# Fitting a Helical Minibinder to a Vibrio Terminase

The target is a terminase from Vibrio, shown here as a sequence that may be a single domain of the protein. Terminases are best known for helping to package viral DNA into capsids.

Target: MARMRQPQNKPLLGKSGMKMWRRYAPLLPNQATESDWDLLENYCLQFAMNQQSASEIQEQGSTVTNGAGTRVQNPANAMFNATSKQIVVLAKELNLTALSQHRNQLESEEDDGFDA

The binder is a 70-residue minibinder.

Starting binder: MTLGERLVLAYDRLEAAKERARRTSGSPVTPEVTRETQELIRVLIAYNRQVLRRDREARPAAGLGPRGSA

Predicted starting complex, target first:
């Protein structure tokens, strides 16, 4: 526990997914199960895909011209929508299990232990 | 093949399709990119359902009382 646990599929998380992992992994309590760690990794992955699809929509637009000259929906739209829904589900599950319980313990301790 | 392995494969296939689209098509979107995006979405959803199912099955205390969440 002295070092932060790493995700199993770290390359898939990319920069944005790893940012979320580093933010929330330390908040998991010592009794967190393997399922809790899998939930966090999946949350970070869905977040990473959501951010990447948002960037693609901003760069390309939500409607794009394909190679045949036809205007079609950007497939990033579907990725953004699907991952947005999965993020909500995973955030609720994480909040009901380990992160909410650990966060409540930290918030109830009003102290300067954070002094770094 | 496990769902985790399918996820890595689907991710790699989509990245390869995007690279081909940039180099050969002049469009950021091709039928291949669209198809591979839809496949990755399907795999992401399946993977998420598996992770959630395993988490619910690993909670002995959750099976003792009524569920308060929808």
């Amino acid at each position: 526990m002295a070092r932060m646990r790493q995700p199993q599929n770290k390359p898939l998380l990319g920069k944005s997914g790893m940012k979320m992992w580093r933010r929330y992994a330390p908040l998991l309590p010592n009794q967190a199960t393997e399922s809790d760690w899998d939930l966090l990794e999946n949350y970070c992955l869905q977040f990473a895909m959501n951010q990447q699809s948002a960037s693609e929509i901003q760069e390309q637009g939500s409607t794009v011209t394909n190679g045949a000259g036809t205007r079609v929906q950007n497939p990033a739209n579907a990725m953004f929508n699907a991952t947005s829904k999965q993020i909500v589900v995973l955030a609720k599950e994480l909040n009901l299990t380990a992160l909410s319980q650990h966060r409540n313990q930290l918030e109830s301790e009003e102290d300067d232990g954070f002094d770094a | 093949m496990t769902l985790g392995e399918r996820l890595v494969l689907a991710y790699d296939r989509l990245e390869a399709a995007k690279e081909r689209a940039r180099r050969t098509s002049g469009s950021p979107v091709t039928p291949e990119v669209t198809r591979e995006t839809q496949e990755l979405i399907r795999v992401l959803i399946a993977y998420n359902r598996q992770v959630l199912r395993r988490d619910r099955e690993a909670r002995p205390a959750a099976g003792l009382g009524p569920r308060g969440s929808a």

Every structure and every binding outcome below is computed, not measured in an experiment.

## The site and the starting interface

The binding site is built mostly from target helices. Its center is greasy, with Leu12, Leu45, Met49, Ala78, Met79, Val89 and Leu90. Polar and charged residues surround this center: Asn42, Glu56, Gln60, Gln86 and Glu93, with an acidic corner around Asp36 and Asp38. A short strand and loop region, Val64 to Ala68, lies beside Pro75.

The binder meets this surface with two helices and the loop between them. On helix 1, Leu7, Val8 and Tyr11 cover target Leu12, while Lys18 forms a salt bridge with target Glu56. In the loop, Ser27 hydrogen-bonds to the backbone of target Thr65, Pro28 lies against Gln60, and Val29 sits against Val64 and Pro75. Helix 2 supplies Leu40, Ile41 and Leu44 around target Met79, Asn48 beside Asn42 and Gln86, and Leu52 against Val89, Leu90 and Glu93. Just past helix 2, Arg59 pairs with Glu93.

Each mutant below is compared with the template, the best design so far. A mutant becomes the new template only if its predicted binding is better.

## Leu52→Tyr + Arg54→Thr

Introducing Leu52→Tyr + Arg54→Thr is predicted to lower binding to the target by a large margin, so the template stays. In the template, Leu52 on helix 2 fills a greasy patch formed by target Val89 and Leu90, beside Glu93. Arg54 only grazes target Ser35. The mutant has no reliably modelled placement, so its new contacts cannot be read. Tyrosine is bulkier than leucine and carries a polar hydroxyl, which may suit this patch poorly, but the paired change leaves the blame unassigned.

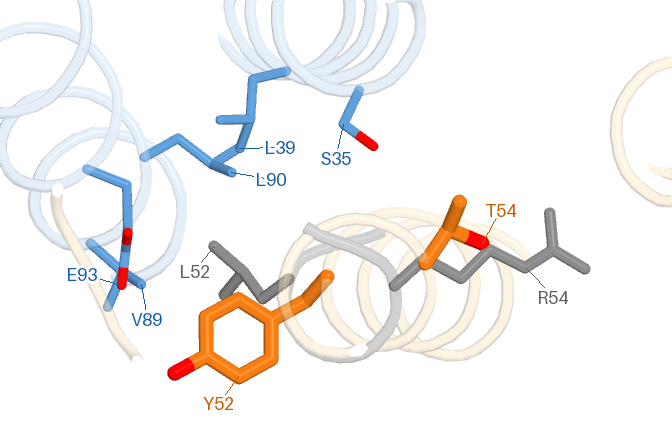
Leu52→Tyr + Arg54→Thr, with the old side chains in gray, the new ones in orange and target residues Ser35, Leu39, Val89, Leu90 and Glu93 in blue. In every panel, a dashed line is a polar contact in that particular model; the text follows the consensus of the predictions, so the two can differ.

## Leu7→Glu

The Leu7→Glu mutant is predicted to engage the target far less strongly than the template does, and it is set aside. Leu7 sits on helix 1, where it presses against target Leu12 and Leu45. This is a single change, so the predicted loss belongs to it alone. The likely reason is charge: glutamate brings a negative group to a spot lined by leucines, which offer it no partner. The model does not settle on a dependable pose for the mutant.

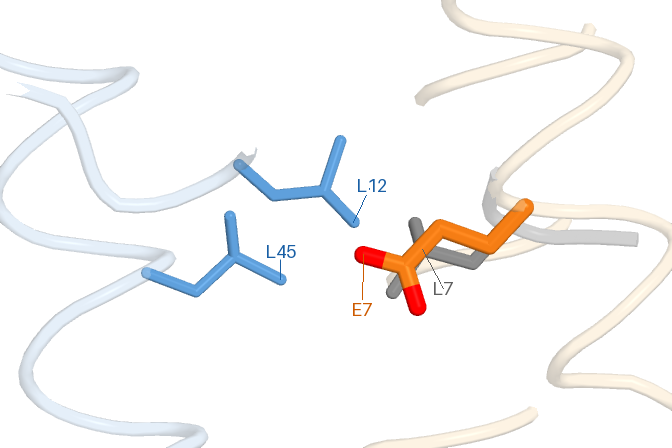
Leu7→Glu, with the mutant laid onto the earlier design's pose beside target residues Leu12 and Leu45.

## Lys18→Pro + Leu40→Asn + Leu44→Phe

Against the target, the Lys18→Pro + Leu40→Asn + Leu44→Phe mutant is predicted to perform far worse than the template, which is retained. Lys18, on helix 1, holds the salt bridge to target Glu56. Leu40 and Leu44, on helix 2, cover target Met79, and Leu44 also reaches Leu45. Proline cannot keep the lysine's charge, and asparagine is polar where leucine is greasy. Either could plausibly hurt, but the trial cannot say which change matters most, and the mutant's pose is too uncertain to help.

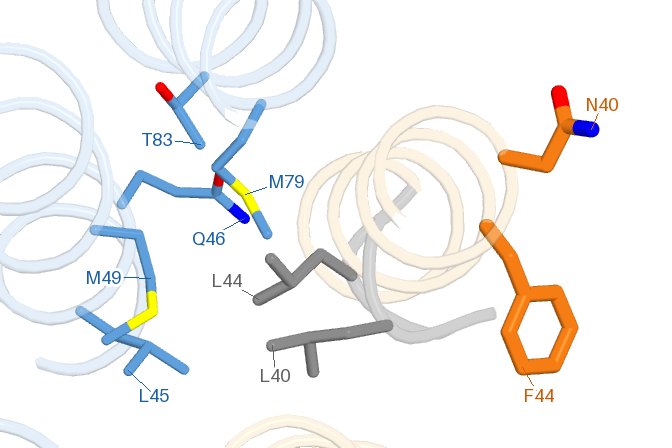
Leu44→Phe and Leu40→Asn, with the mutant laid onto the earlier design's pose beside target residues Leu45, Gln46, Met49, Met79 and Thr83.

## Val29→Asn + Leu52→Gln + Ala58→Arg

With Val29→Asn + Leu52→Gln + Ala58→Arg, the binder is predicted to bind the target much less tightly, and the template is unchanged. Val29 is the loop residue resting on target Val64 and Pro75, and Leu52 covers Val89 and Leu90. Ala58, near the end of helix 2, comes only marginally close to Ser35. Two of the changes swap a greasy side chain for a polar one at a greasy contact, a probable cost. The share owed to each change, including the new arginine, remains unknown because no trustworthy pose emerges.

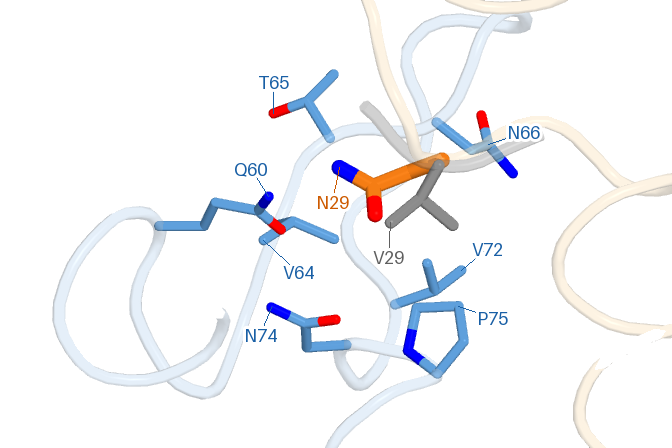
Val29→Asn in the binder loop, with target residues Gln60, Val64, Thr65, Asn66, Val72, Asn74 and Pro75.

## Leu52→Pro

Applied to the template, Leu52→Pro is predicted to disfavor binding, and it is not carried forward. Here position 52 changes alone. Leucine's contacts with target Val89, Leu90 and Glu93 disappear, proline makes no lasting contact of its own, and the whole binder is modelled in a different pose. Proline generally fits poorly within a helix, so a disturbed helix 2 is a reasonable inference, alongside the lost greasy contact.

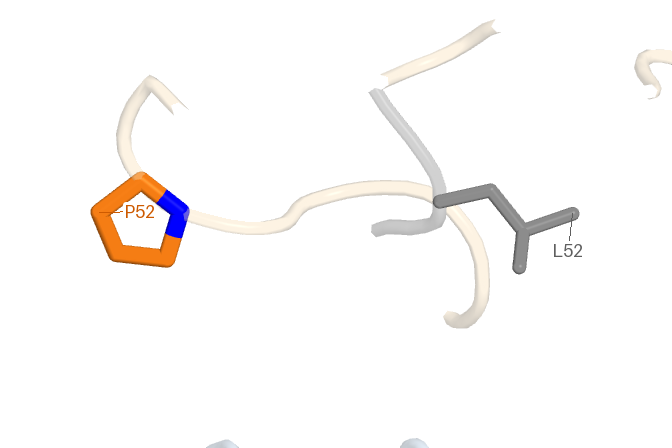
Leu52→Pro, with the old binder laid onto the new pose and no target residue close enough to be drawn.

## Ile41→Trp + Arg59→Gln

Following Ile41→Trp + Arg59→Gln, the target is predicted to be bound far worse than by the template, which stays in place. Ile41 faces target Ala78 and Met79 from helix 2, while Arg59 forms the salt bridge with Glu93. Tryptophan is much larger than isoleucine, and glutamine has no charge with which to replace that salt bridge. Both are plausible sources of the loss, but they arrive together, and the mutant's contacts cannot be modelled with confidence.

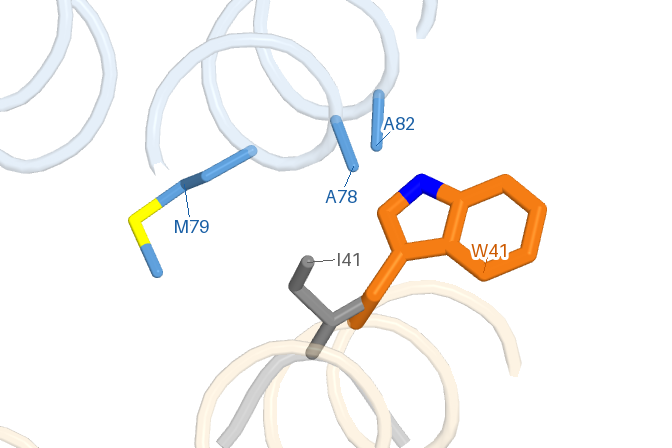
Ile41→Trp on helix 2, with target residues Ala78, Met79 and Ala82.

## Val29→Ile + Ile41→Ala + Asn48→His

Introducing Val29→Ile + Ile41→Ala + Asn48→His is expected to lower binding to the target greatly, so the template remains. The changes touch the loop contact with Val64 and Pro75, the helix 2 contact with Ala78 and Met79, and Asn48, which hydrogen-bonds to target Asn42 and Gln86. Alanine's smaller side chain probably covers less of the surface at position 41. Isoleucine keeps the greasy character of position 29, yet the combination still fails in the prediction. Without a clear pose, the trial does not isolate a cause.

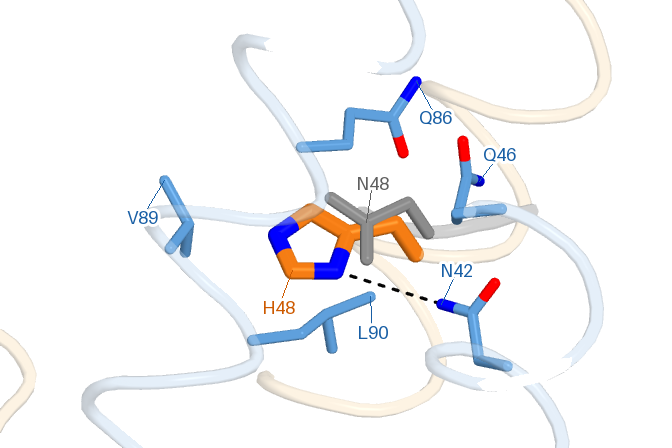
Asn48→His on helix 2, with target residues Asn42, Gln46, Gln86, Val89 and Leu90.

## Leu7→Val + Glu15→Thr + Pro28→Arg

The Leu7→Val + Glu15→Thr + Pro28→Arg mutant is predicted to engage the target less strongly than the template does, and it is dropped. This time the contacts are readable. Valine at position 7 only skims target Leu12 and Leu45, where leucine pressed firmly. Glu15's faint contact with Gln52 vanishes, and Arg28 still lies against Gln60 as proline did. The shorter valine is a likely contributor, though the grouped changes prevent a firm assignment.

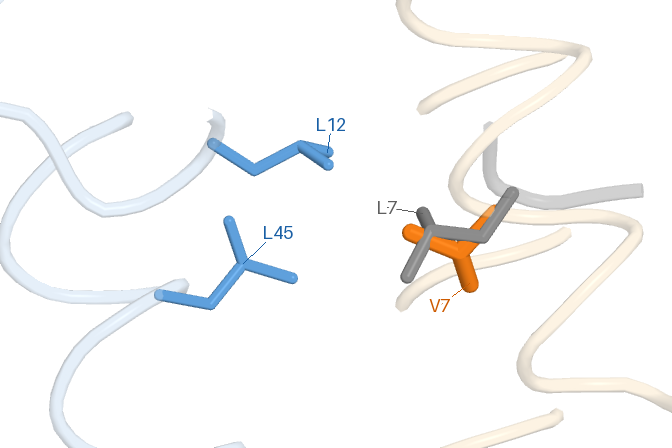
Leu7→Val on helix 1, with target residues Leu12 and Leu45.

## Arg56→Gln

Against the target, the Arg56→Gln mutant is predicted to perform about on par with the template. Without an improvement, the template keeps its arginine. Arg56 lies on helix 2 and makes only slight contact with target Glu93, and glutamine does the same. Removing the positive charge seems to cost little here, probably because Arg56 was not firmly engaged with that glutamate.

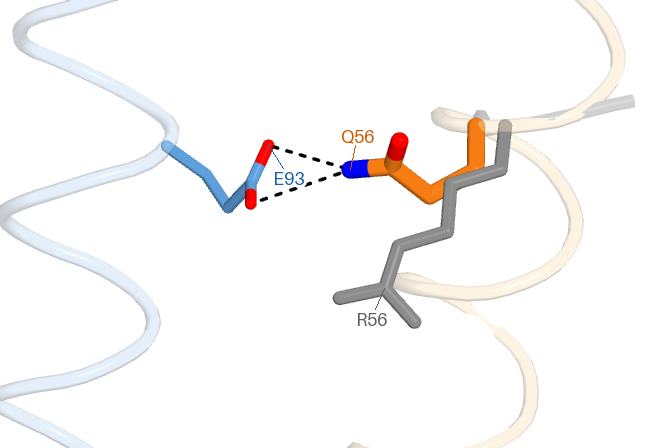
Arg56→Gln on helix 2, with target residue Glu93.

## Val8→Thr + Tyr11→His

With Val8→Thr + Tyr11→His, the binder is predicted to bind the target far more tightly, and this mutant becomes the new template. Both residues are on helix 1 and face target Leu12. Thr8 touches that leucine more lightly than Val8 did. His11 keeps its contact with Leu12 but gives up the one Tyr11 made with Met49. The visible contacts therefore shrink and do not explain the gain. Nor can the benefit be assigned to either change, since they are tested only as a pair.

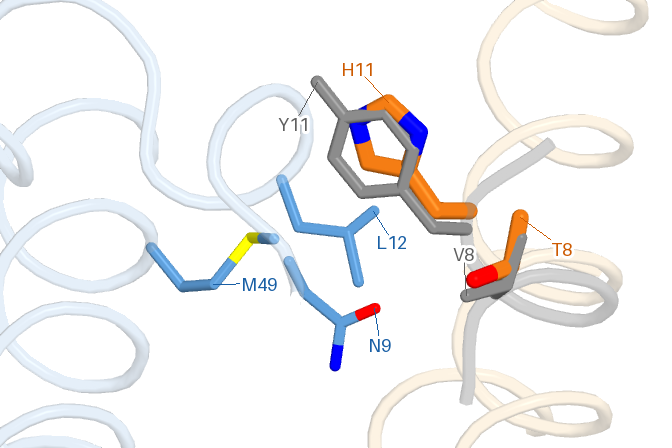
Tyr11→His and Val8→Thr on helix 1, with target residues Asn9, Leu12 and Met49.

## His11→Phe + Val29→Glu + Leu52→Met

Applied to the new template, His11→Phe + Val29→Glu + Leu52→Met is predicted to disfavor binding strongly, so His11, Val29 and Leu52 all stay. Phe11 touches both Leu12 and Met49 of the target. Glu29 trades Val64 for Val72 while staying on Pro75, and Met52 keeps Glu93 but loses Val89 and Leu90. Some neighbors gain contacts, such as Ile41 with Ala82, while Thr37 loses Pro75. The charge placed among greasy residues at position 29 is one likely problem, but the separate effects are not resolved.

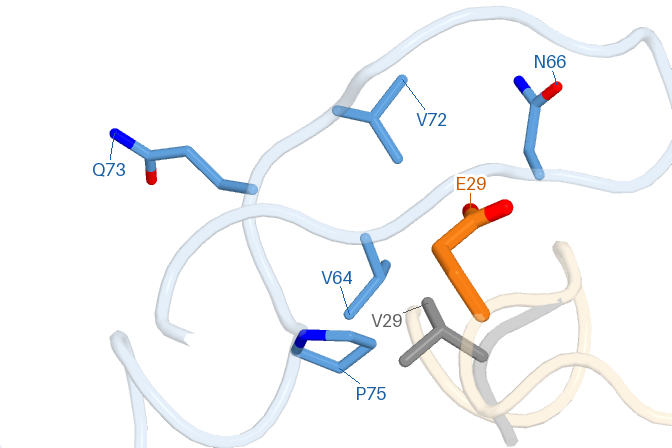
Val29→Glu, with the old binder laid onto the new pose beside target residues Val64, Asn66, Val72, Gln73 and Pro75.

## Val29→Ala

Following Val29→Ala, the target is predicted to be bound worse than by the template, and valine is kept. This change stands alone. Alanine still reaches target Pro75 but exchanges Val64 for Asn66. Elsewhere, His11 gains Met49, Glu15 gains a hydrogen bond to Gln52, and Pro28 gains Val64. Those additions do not rescue the prediction. Alanine's smaller greasy surface in the loop is the simplest inferred reason.

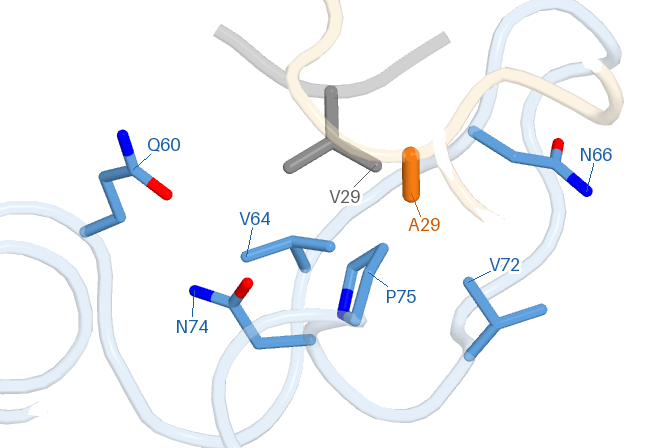
Val29→Ala in the binder loop, with target residues Gln60, Val64, Asn66, Val72, Asn74 and Pro75.

## Ala58→Asp

Introducing Ala58→Asp is predicted to lower binding to the target, so the template is unchanged. Ala58 barely meets target Ser35, whereas Asp58 forms a hydrogen bond with it. At the far end of the interface, Leu7 loses its contact with Leu12. That loss may contribute, but the contacts do not fully explain the result. A new hydrogen bond is no guarantee of a better predicted binder.

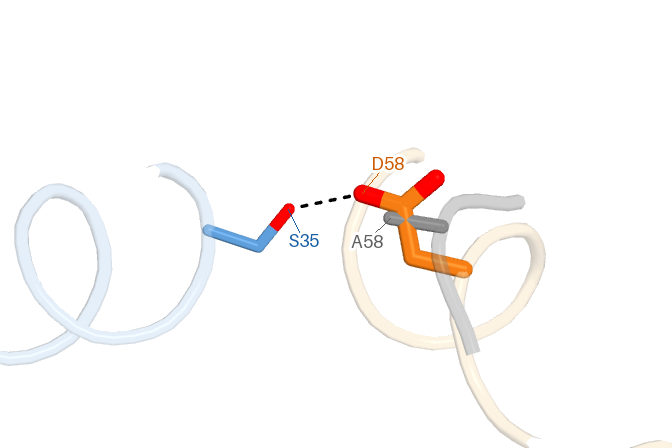
Ala58→Asp near the end of helix 2, with target residue Ser35.

## Thr30→Ser + Ile41→Met

The Thr30→Ser + Ile41→Met mutant is predicted to engage the target far less strongly than the template does, and neither change is kept. Residue 30, in the loop, has no lasting target contact before or after. Met41 still covers Ala78 and Met79, as isoleucine did. The visible loss is on helix 1, where Leu7 no longer presses on Leu12 or Leu45. Why these changes would disturb that distant contact is unclear.

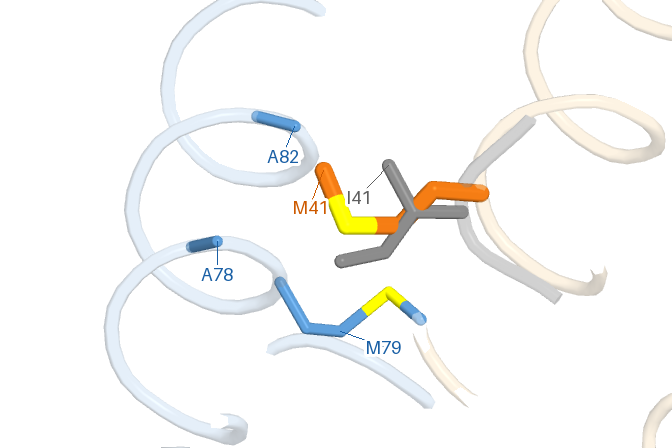
Ile41→Met on helix 2, with target residues Ala78, Met79 and Ala82.

## Thr24→Ala

Against the target, the Thr24→Ala mutant is predicted to perform roughly on par with the template, which carries on with threonine. Position 24 is at the end of helix 1 and has no steady contact with the target in either version. Losing a small polar group there probably matters little because it does not take part in the interface.

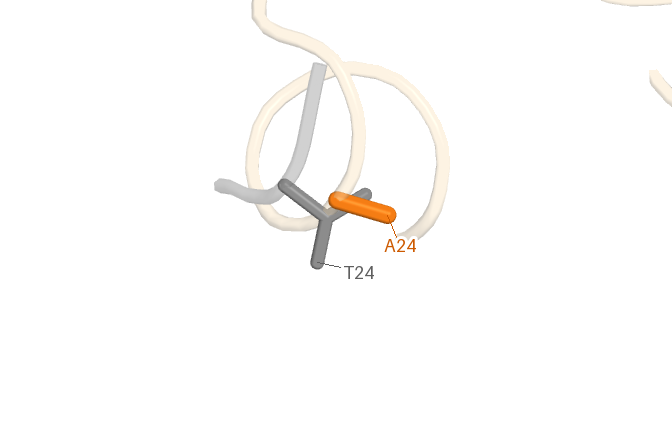
Thr24→Ala at the end of helix 1, with no target residue close enough to be drawn.

## Ser25→Asp + Leu40→Tyr

With Ser25→Asp + Leu40→Tyr, the binder is predicted to bind the target about as tightly as before, and the template stays. Residue 25 makes no steady contact in either form. Tyr40 keeps leucine's hold on target Met79 and adds Met49, while Leu52 loses Leu90. The larger aromatic ring appears to be tolerated beside the methionines, although the pairing could conceal small opposing effects.

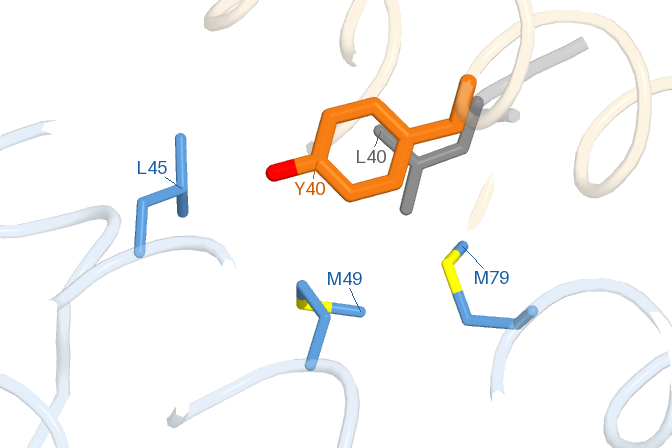
Leu40→Tyr on helix 2, with target residues Leu45, Met49 and Met79.

## Ile41→Leu

Applied to the template, Ile41→Leu is predicted to favor binding, and the mutant becomes the new template. Leu41 keeps target Ala78 and Met79 and also reaches Ala82. Nearby, Leu44 shifts from Met79 to Gln46, and Thr37 also releases Met79. As this is a single change, the predicted gain belongs to it. Leucine stays greasy and similar in size to isoleucine, and the added contact with Ala82 may help.

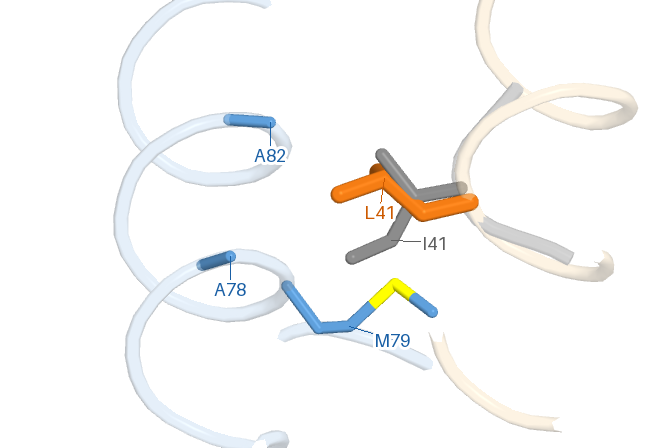
Ile41→Leu on helix 2, with target residues Ala78, Met79 and Ala82.

## Glu15→Met + Arg23→Glu + Ser25→Gly

Following Glu15→Met + Arg23→Glu + Ser25→Gly, the target is predicted to be bound better than by the template, so all these changes are carried forward. Residues 15 and 23 lie on helix 1 and have no steady target contact before or after. Ser25, at the start of the loop, gives up a faint touch on Gly67 when it becomes glycine. The contacts offer no explanation for the gain, and the trial does not show which change provides it.

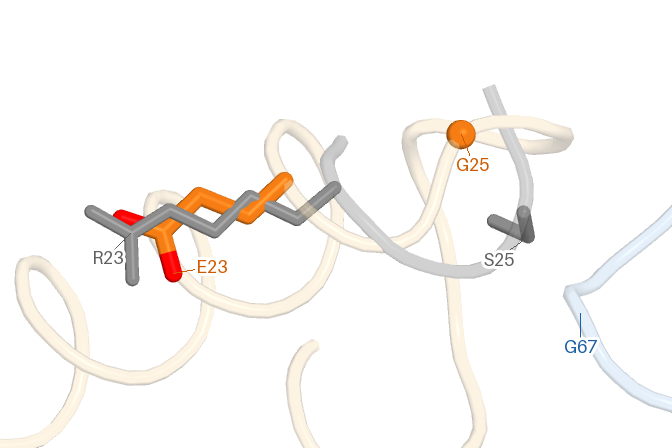
Ser25→Gly and Arg23→Glu, with target residue Gly67.

## Pro28→Phe

Introducing Pro28→Phe is predicted to lower binding to the target, and proline remains. Pro28 rests against target Gln60 from the loop, while Phe28 finds no steady contact at all. The loss of that contact fits the weaker prediction. Phenylalanine's extra greasy bulk does not help if it has nowhere to settle on the target.

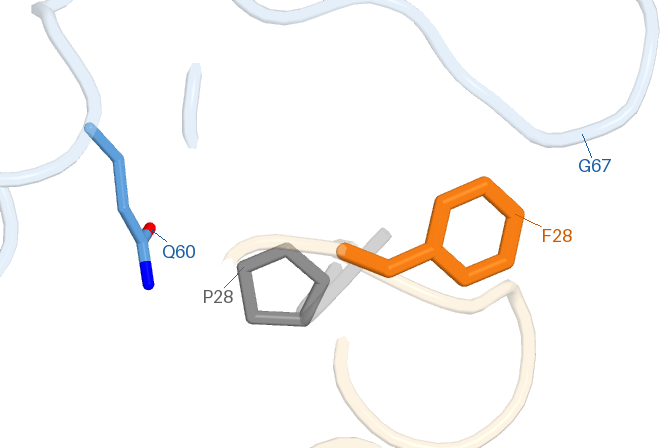
Pro28→Phe in the binder loop, with target residues Gln60 and Gly67.

## The final design

The best design overall is the template left standing after the Pro28→Phe trial. It combines Val8→Thr, Tyr11→His, Glu15→Met, Arg23→Glu, Ser25→Gly and Ile41→Leu, and it is predicted to bind far better than the starting binder.

Final binder: MTLGERLTLAHDRLMAAKERARETGGSPVTPEVTRETQELLRVLIAYNRQVLRRDREARPAAGLGPRGSA

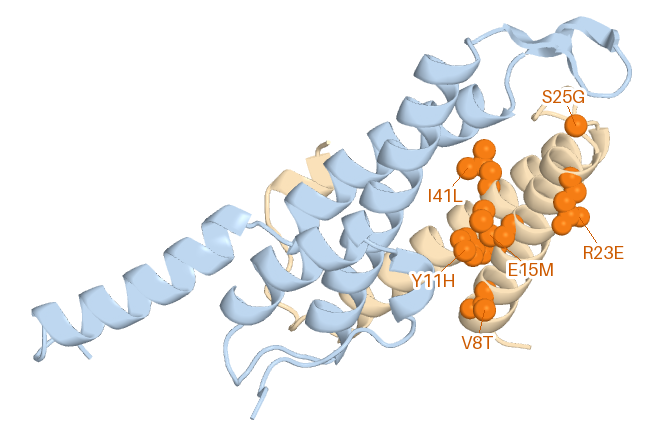
The whole final complex, with the target in pale blue, the binder in pale orange and the side chains that differ from the start as orange spheres.

## What this target wants from a binder

The predictions favor a greasy core on both helices. Leu7 should stay large and uncharged against target Leu12 and Leu45: glutamate alone is strongly unfavorable, and valine fares poorly within a group of changes. At position 41, leucine is the best-supported choice against Ala78, Met79 and Ala82. Tryptophan, alanine and methionine all appear in losing combinations, so their individual costs remain uncertain.

Leu52 belongs against Val89 and Leu90. Proline there is unfavorable by itself, while tyrosine, glutamine and methionine appear only in losing groups. Position 40 seems more flexible, since tyrosine is tolerated in a neutral pair, but asparagine occurs in a losing trio.

In the loop, Val29 suits Val64 and Pro75. Alanine is a clear step down in the predictions, and no combination carrying another residue there succeeds. Pro28 is also worth keeping beside Gln60. At position 11, histidine is favored together with Thr8, though neither has been tested alone.

Around the edge, the final model keeps Lys18 paired with Glu56, Arg59 with Glu93, and Asn48 hydrogen-bonded to Asn42. These are sensible features to preserve, but no trial isolates their value. The predictions advise against a negative charge at position 7 or 58, and against judging a change by its new contacts alone. Positions 24 and 56 tolerate the substitutions tried, leaving some room for variation away from the core.